Substitutions in a nanobody designed against a bAvd-like domain-containing protein

The target was a bacterial bAvd-like domain-containing protein.

Target sequence: MCAKVYPHQNFYAKSKQTAHDTPLFRATYKLYLAWYRHCQIIPKKDRFAIGQKTENLLLEIMTLVVAAYHTKDASRKREILFQINLKSESVKILFRLAKDVRAIEQQHYIDYESRLQEIGKMIGGWIRQTQSSSIG

Starting nanobody, numbered sequentially along the chain: EVQLVESGGGLVQPGRSLTLSCAASGFGFDIAVMGWYRQAPGKQRELVAAIVDSYTYYADSVKGRFTISRDNAKNSIYLQMNSLRPEDTALYYCARADPGSSHDDAGYWGQGTQVTVSS

Predicted complex (target, then binder):
Amino acid sequence: MCAKVYPHQNFYAKSKQTAHDTPLFRATYKLYLAWYRHCQIIPKKDRFAIGQKTENLLLEIMTLVVAAYHTKDASRKREILFQINLKSESVKILFRLAKDVRAIEQQHYIDYESRLQEIGKMIGGWIRQTQSSSIG
Amino acid sequence: EVQLVESGGGLVQPGRSLTLSCAASGFGFDIAVMGWYRQAPGKQRELVAAIVDSYTYYADSVKGRFTISRDNAKNSIYLQMNSLRPEDTALYYCARADPGSSHDDAGYWGQGTQVTVSS
């Protein structure tokens, strides 16, 4: 039997599990990068309102994901996760507004909504996990 | 040094098509915010189309008729102009924004290529 070992970036040298390795953080990080690049071509008036607000919310979500990851108390963790969920709903509104004011095209809006639906599933799953373990 | 060289302009009849090209050099083309602007006589320069990564933006006056594209291997962007109208007559400029800036803040411009739509 001959197995080929393929290198993974950082997994063979200094790989370890962190908040940044969670699927929720990664999905939010990728969405932030996509939006950051996309904003460079939307009208200036929309960048200062919809663009910047969306960027700030996504950054806040990432910060809260890190806080939730490091919080052991299930009740406090759930409070953080509810804040993440509320901010995610606000991002949905902002993407819809961006489409409605024609700052972004329909196909890009559909892609962003799909990513937010997956993020919502991760948030919901994490909330349920805290409810299962909160009695302890 | 940054260089942007437009080509492909000319005189065409209304309803016809034309493709503009812009060859770029002297910067990291893959990550650049690139665009096409135009200036008609007596008017201010206006954005026609912009591109960053796979994201595109079009002025309302050209949506559905014009398509911006890029070829990173050739360090070039293109503007396919279909269903041309007399109102599209202008000097067309290729432009690049500085890294991290928006298309509104283009810091580098080509010389322009003339497009004239007339019977």
């Amino acid at each position: 039997m001959c197995a080929k070992v393929y290198p993974h970036q950082n997994f063979y040298a200094k790989s370890k599990q962190t908040a940044h390795d969670t699927p929720l953080f990664r999905a939010t990080y990728k969405l932030y990068l996509a939006w950051y690049r996309h904003c460079q071509i939307i009208p200036k008036k929309d960048r200062f309102a919809i663009g910047q607000k969306t960027e700030n919310l996504l950054l806040e979500i990432m910060t809260l994901v890190v806080a939730a990851y490091h919080t052991k108390d299930a009740s406090r963790k759930r409070e953080i996760l509810f804040q993440i969920n509320l901010k995610s709903e606000s991002v949905k509104i902002l993407f819809r507004l961006a489409k409605d004011v024609r700052a972004i095209e329909q196909q890009h809006y559909i892609d962003y909504e799909s990513r937010l639906q997956e993020i919502g599933k991760m948030i919901g799953g994490w909330i349920r996990q805290t409810q299962s373990s909160s009695i302890g | 040094e940054v260089q942007l060289v437009e080509s492909g302009g000319g005189l065409v009849q209304p309803g016809r098509s034309l493709t503009l090209s812009c060859a770029a050099s002297g910067f990291g083309f893959d990550i650049a915010v690139m665009g096409w602007y135009r200036q008609a006589p007596g008017k201010q320069r206006e954005l026609v189309a912009a591109i960053v990564d796979s994201y595109t933006y079009y002025a309302d006056s050209v949506k559905g008729r014009f398509t911006i594209s890029r070829d990173n291997a050739k360090n070039s962007i293109y503007l396919q102009m279909n269903s041309l109208r007399p109102e599209d007559t202008a000097l067309y400029y290729c432009a690049r924004a500085d890294p991290g800036s928006s298309h509104d803040d283009a810091g580098y411009w080509g010389q322009g290529t003339q497009v004239t739509v007339s019977s």

All structures and binding changes were computed predictions rather than measurements.

The first design changed nanobody valine 33 to proline and serine 54 to asparagine. Val33, in CDR1, rested against target Gln40, while Ser54, in CDR2, only grazed target His108. Predicted binding was stronger, and this design became the running best. Both new residues kept the old contacts, and nanobody Tyr57 lost its packing against target Ile41. These contacts did not explain the gain, which could not be assigned to either substitution.

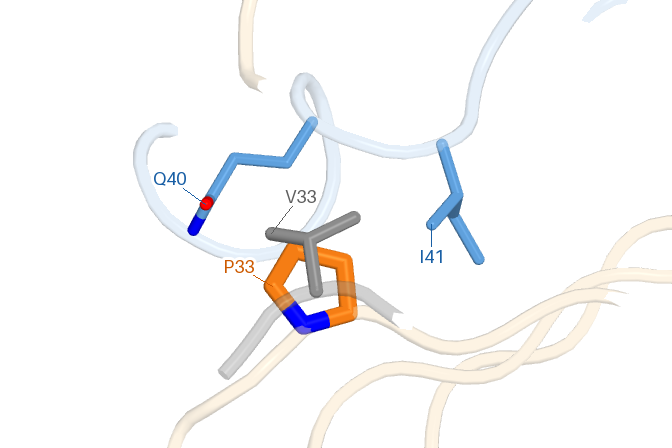
Valine 33 to proline beside target Gln40 and Ile41, with the old side chain gray, the new one orange and target residues blue. These views use one predicted model apiece and draw its polar contacts as dashes; the text counts only contacts that most of the models share.

The second design changed tyrosine 55 to tryptophan in CDR2, where the tyrosine lay against target Ala34, His38 and His108. This was predicted to destabilize the complex greatly and was not kept. The nanobody could no longer be placed reliably, suggesting that this helical surface was sensitive to ring size or shape.

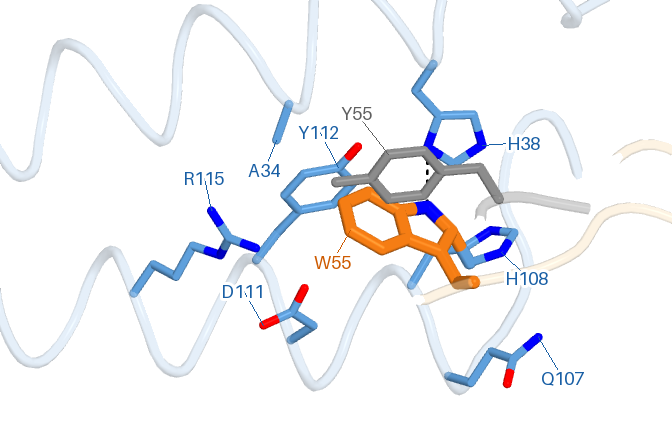
Tyrosine 55 to tryptophan near target Ala34, His38 and His108.

Next, isoleucine 51 to phenylalanine was paired with asparagine 54 to serine. These CDR2 residues made only glancing contact with target Ile41 and His108, respectively. Predicted affinity was much lower, and the running best stood. No dependable binding arrangement emerged. Since the starting interface had accommodated Ser54, the bulky phenylalanine was the likelier cause, although it was not tested alone.

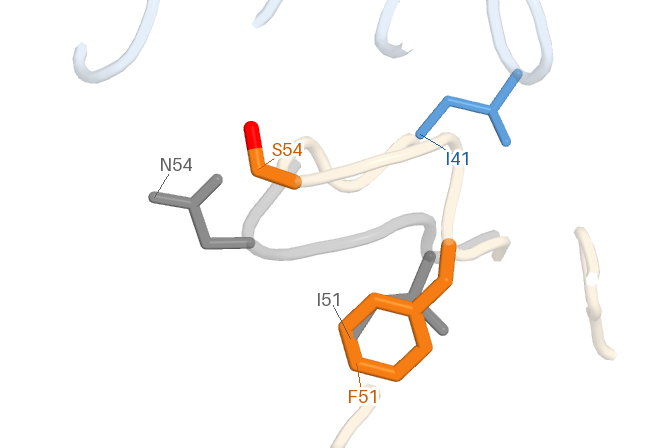
Isoleucine 51 to phenylalanine and asparagine 54 to serine, overlaid on the earlier pose beside target Ile41.

The fourth design combined tyrosine 55 to asparagine with glycine 100 to alanine. Tyr55 covered target Ala34, His38 and His108, and Gly100, in CDR3, brushed target Lys44 and Arg47. The modelled interaction became far weaker, and both substitutions were dropped. The nanobody's placement was uncertain. Removing the aromatic surface or restricting a flexible glycine could each have contributed.

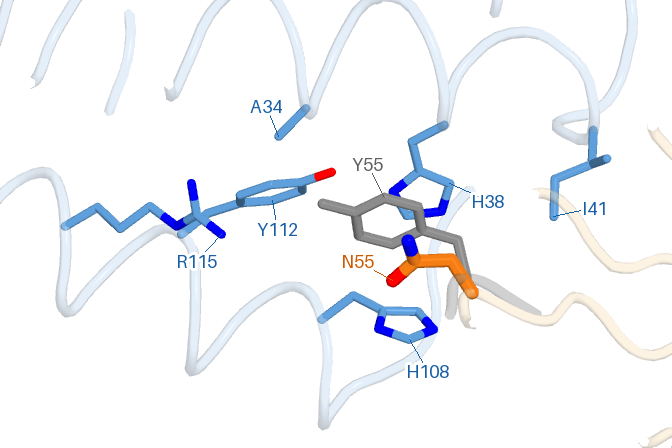
Tyrosine 55 to asparagine, overlaid on the earlier pose near target Ala34, His38 and His108.

The fifth design changed tyrosine 58 to isoleucine, at a CDR2 position whose backbone formed a hydrogen bond with target Glu105. Predicted binding was essentially unchanged, and the running best retained tyrosine. Ile58 made the same bond, so the side chain probably mattered little to this contact.

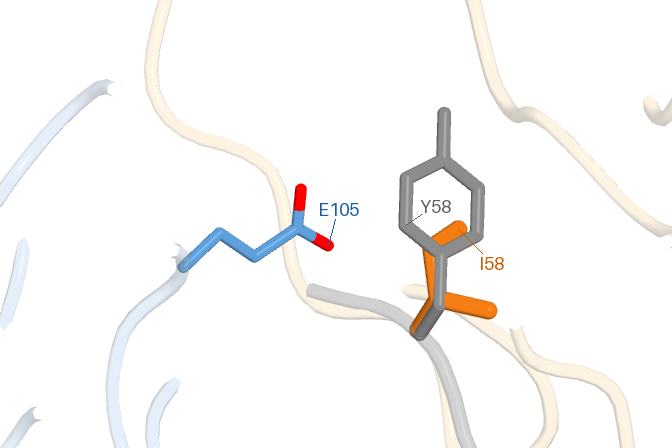
Tyrosine 58 to isoleucine beside target Glu105.

Threonine 56 to asparagine altered another CDR2 residue that bonded through its backbone, in this case to target His108. The substitution was predicted to weaken binding sharply and was discarded. No reliable complex was available to explain the loss, though the branched threonine may have helped hold the local backbone in shape.

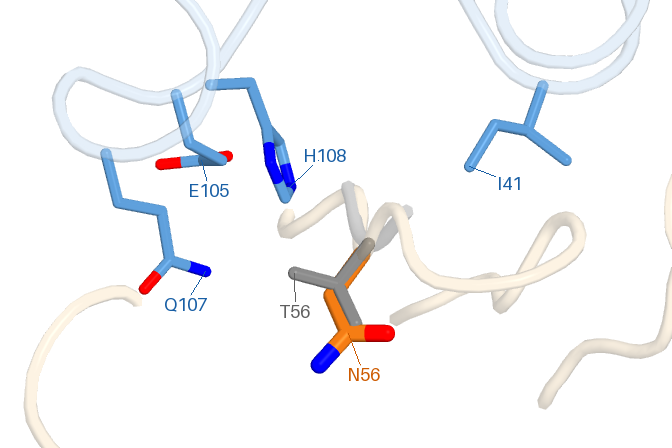
Threonine 56 to asparagine, overlaid on the earlier pose near target Glu105, Gln107 and His108.

The seventh design changed tyrosine 57 to glutamate and glycine 100 to isoleucine. Tyr57, in CDR2, leaned on target Pro43, and Gly100 lay at the edge of target Lys44 and Arg47. Predicted affinity was far lower, leaving the running best unchanged. The binding geometry was unresolved. Glutamate may have been a poor packing partner for proline, or isoleucine may have crowded CDR3.

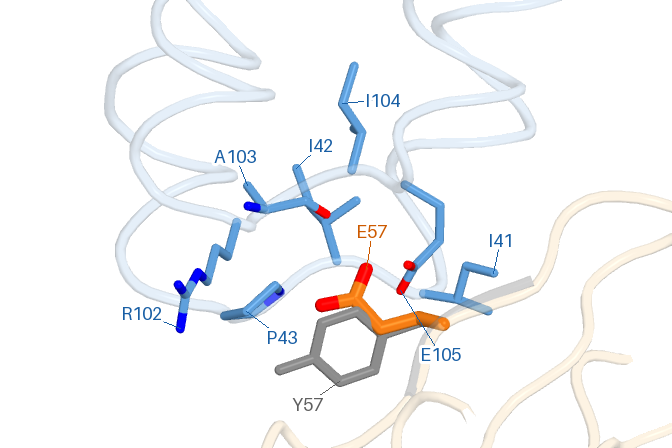
Tyrosine 57 to glutamate, overlaid on the earlier pose near target Ile41, Ile42 and Pro43.

In the eighth design, tyrosine 55 to tryptophan accompanied threonine 56 to aspartate. Both original residues contacted target His108, and Tyr55 also met target Ala34 and His38. The pair was predicted to destabilize the complex severely and was rejected. Trp55 nevertheless kept the tyrosine's packing partners, reached target Tyr112 and hydrogen-bonded to the backbone of target Ala34, while Asp56 bonded to target His108. The contacts did not account for the loss.

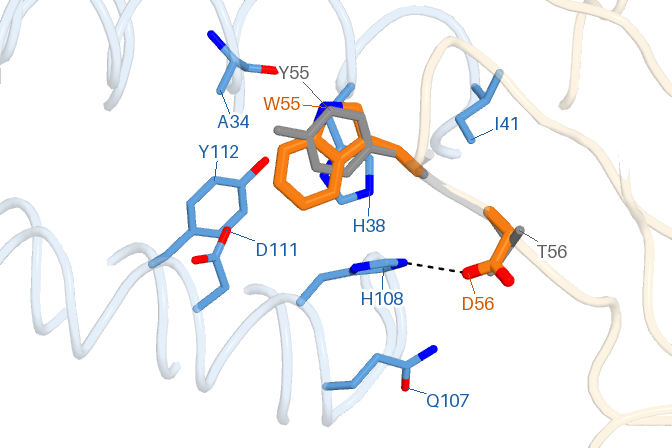
Tyrosine 55 to tryptophan and threonine 56 to aspartate near target Ala34, His38, His108 and Tyr112.

The ninth design changed tyrosine 57 to arginine, replacing the ring that rested on target Pro43. This was predicted to stabilize the complex and was carried forward. Arg57 lay along target Ile41, Ile42 and Pro43 and hydrogen-bonded to the Ile41 backbone, while nanobody Asp53 gained packing against target Arg37. Arginine probably suited this site because its long chain could cover nonpolar residues while its tip donated a hydrogen bond.

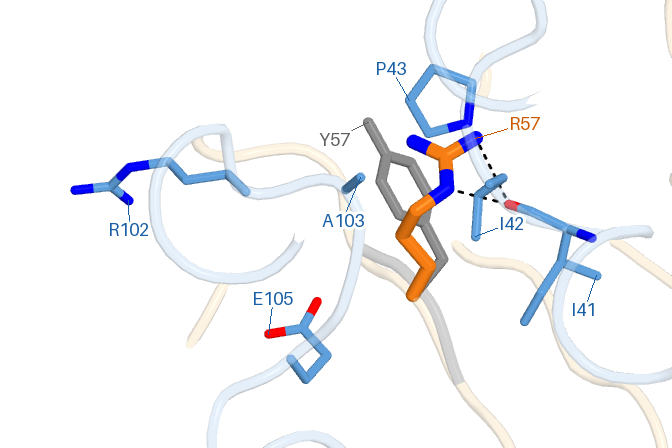
Tyrosine 57 to arginine beside target Ile41, Ile42 and Pro43.

The tenth design changed tyrosine 55 to arginine and arginine 57 to tyrosine. In the running best, Tyr55 touched target His38, His108 and Tyr112, and Arg57 spanned target Ile41 to Pro43. Predicted binding was much weaker, so the exchange was not retained. The nanobody had no well-defined placement. Restoring Tyr57 presumably gave up the preceding gain, but that residue had supported a defined complex before, implicating Arg55 as well.

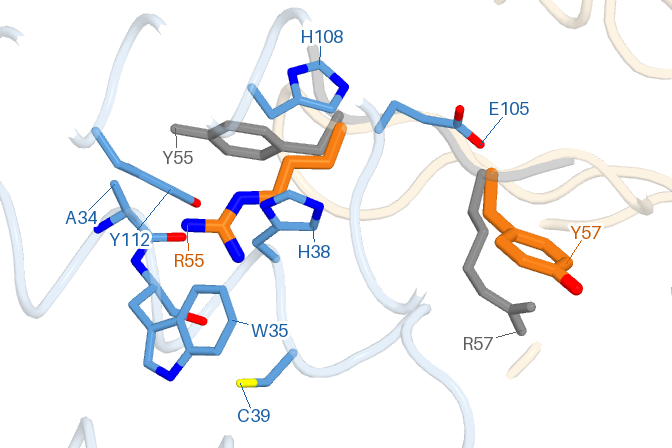
Tyrosine 55 to arginine and arginine 57 to tyrosine, overlaid on the earlier pose near target His38, His108 and Tyr112.

Aspartate 30 to asparagine was then combined with histidine 103 to isoleucine. Asp30, in CDR1, skimmed target Arg37, and His103, in CDR3, had no consistent target contact in the running best. The modelled interaction became stronger, and both substitutions were kept. Asn30 remained peripheral, whereas Ile103 packed against target Ile41 and formed a hydrogen bond between its backbone and that of target Gln40. Nanobody Ile31 gained packing against target Arg37, and the nanobody's Gly100 backbone bonded to target Gln40 and Arg47. A better-seated CDR3 was a plausible explanation, although neither substitution was isolated.

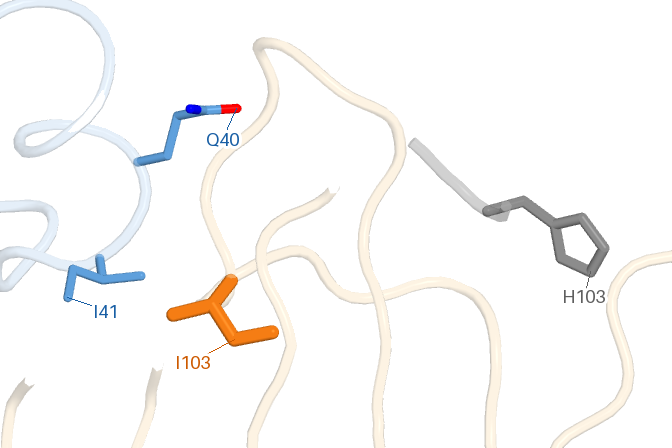
Histidine 103 to isoleucine beside target Gln40 and Ile41, with the old nanobody overlaid on the new pose.

The twelfth design changed tyrosine 55 to isoleucine and aspartate 105 to isoleucine. Tyr55 sat against target Ala34, His38 and His108, and Asp105, in CDR3, formed a salt bridge with target Lys44. Together they were predicted to weaken binding greatly, and neither was kept. Ile55 touched target His38, Ile41 and His108, while Ile105 had no persistent partner. Hydrogen bonds from CDR3 rearranged, and packing around target Arg37 diminished. Losing the ring, the salt bridge or both probably outweighed the new contacts.

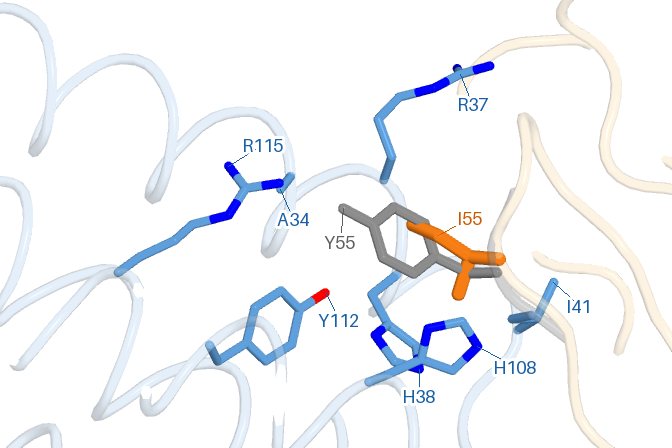
Tyrosine 55 to isoleucine near target Ala34, His38, Ile41 and His108.

The thirteenth design paired alanine 50 to methionine, in CDR2, with isoleucine 103 to threonine. Both original residues touched target Ile41, and Ile103 also bonded to the target Gln40 backbone. Predicted affinity was lower, and the running best stood. The replacements still met target Ile41, but the backbone hydrogen bonds from nanobody positions 100 and 103 disappeared. Added bulk at 50 or a smaller, more polar residue at 103 may have shifted CDR3.

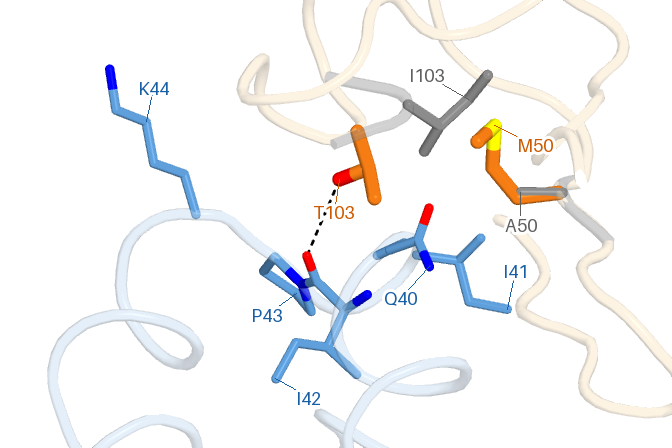
Alanine 50 to methionine and isoleucine 103 to threonine near target Gln40 through Lys44.

The next design changed aspartate 53 to lysine and asparagine 54 to aspartate. Asp53, in CDR2, packed against target Arg37 and formed a salt bridge with it, while Asn54 lightly touched target His108. Predicted binding was far weaker, and the pair was dropped. Lys53 still touched target Arg37, but the salt bridge was gone, as were nanobody Ile31's contacts with that arginine. Asp54 stayed peripheral. Repulsion between lysine and arginine was a likely contributor, though the substitutions were not separated.

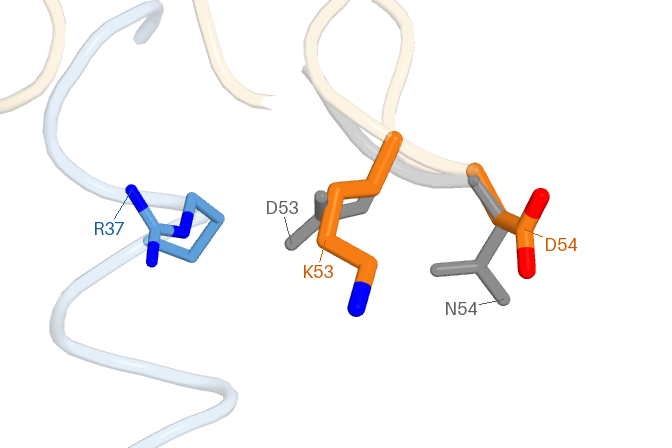
Aspartate 53 to lysine and asparagine 54 to aspartate beside target Arg37.

Proline 33 to histidine was tested with serine 101 to histidine. Pro33 rested on target Gln40, and Ser101, in CDR3, made marginal contact with target Gln40 and Arg47. The modelled interaction became much weaker, and neither substitution was adopted. His33 kept the packing and added a hydrogen bond to target Gln40, His101 remained marginal, and nanobody Ile31 lost its packing against target Arg37. These modest changes did not readily explain so large a loss.

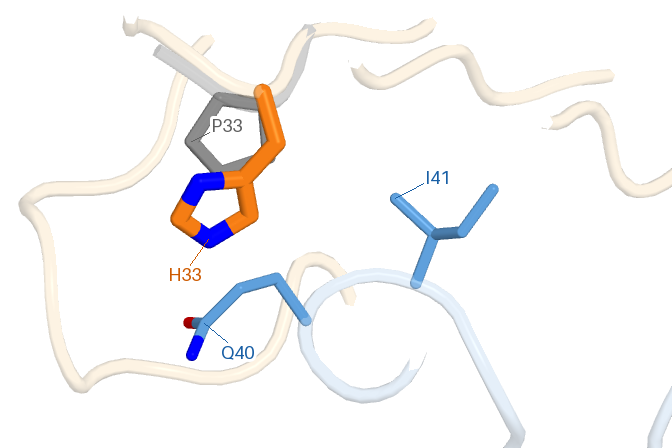
Proline 33 to histidine beside target Gln40 and Ile41.

The eleventh design was the best overall, with far stronger predicted binding than the start. It carried aspartate 30 to asparagine, valine 33 to proline, serine 54 to asparagine, tyrosine 57 to arginine and histidine 103 to isoleucine.

Final sequence: EVQLVESGGGLVQPGRSLTLSCAASGFGFNIAPMGWYRQAPGKQRELVAAIVDNYTRYADSVKGRFTISRDNAKNSIYLQMNSLRPEDTALYYCARADPGSSIDDAGYWGQGTQVTVSS

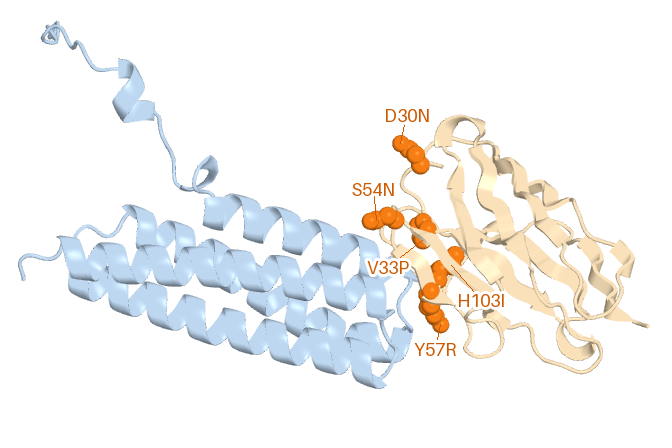
The final complex, with the target pale blue, the nanobody pale orange and side chains differing from the start as orange spheres.

Overall, the predictions favored a binder that surrounded target Ile41 with nonpolar side chains, supplied by Ala50, Val52 and Ile103, and set Pro33 against target Gln40. They favored arginine at binder position 57, reaching along target Ile41 to Pro43, and tyrosine at 55, against target Ala34, His38 and His108. Complementary charges completed the preferred interface, with binder Asp53, Asp60, Lys63 and Asp105 paired with target Arg37, Arg102, Glu105 and Lys44, respectively. Binder Ile31, Thr56, Tyr58, Gly100 and Ile103 contributed backbone hydrogen bonds, and position 58 also tolerated isoleucine.

The predictions argued against tryptophan at binder position 55 and asparagine at 56. Less directly, because the evidence came from paired substitutions, they disfavored the other replacements of Tyr55, glutamate at 57, loss of the acidic residues at 53 and 105, and added bulk at 33, 50, 51, 100 or 101.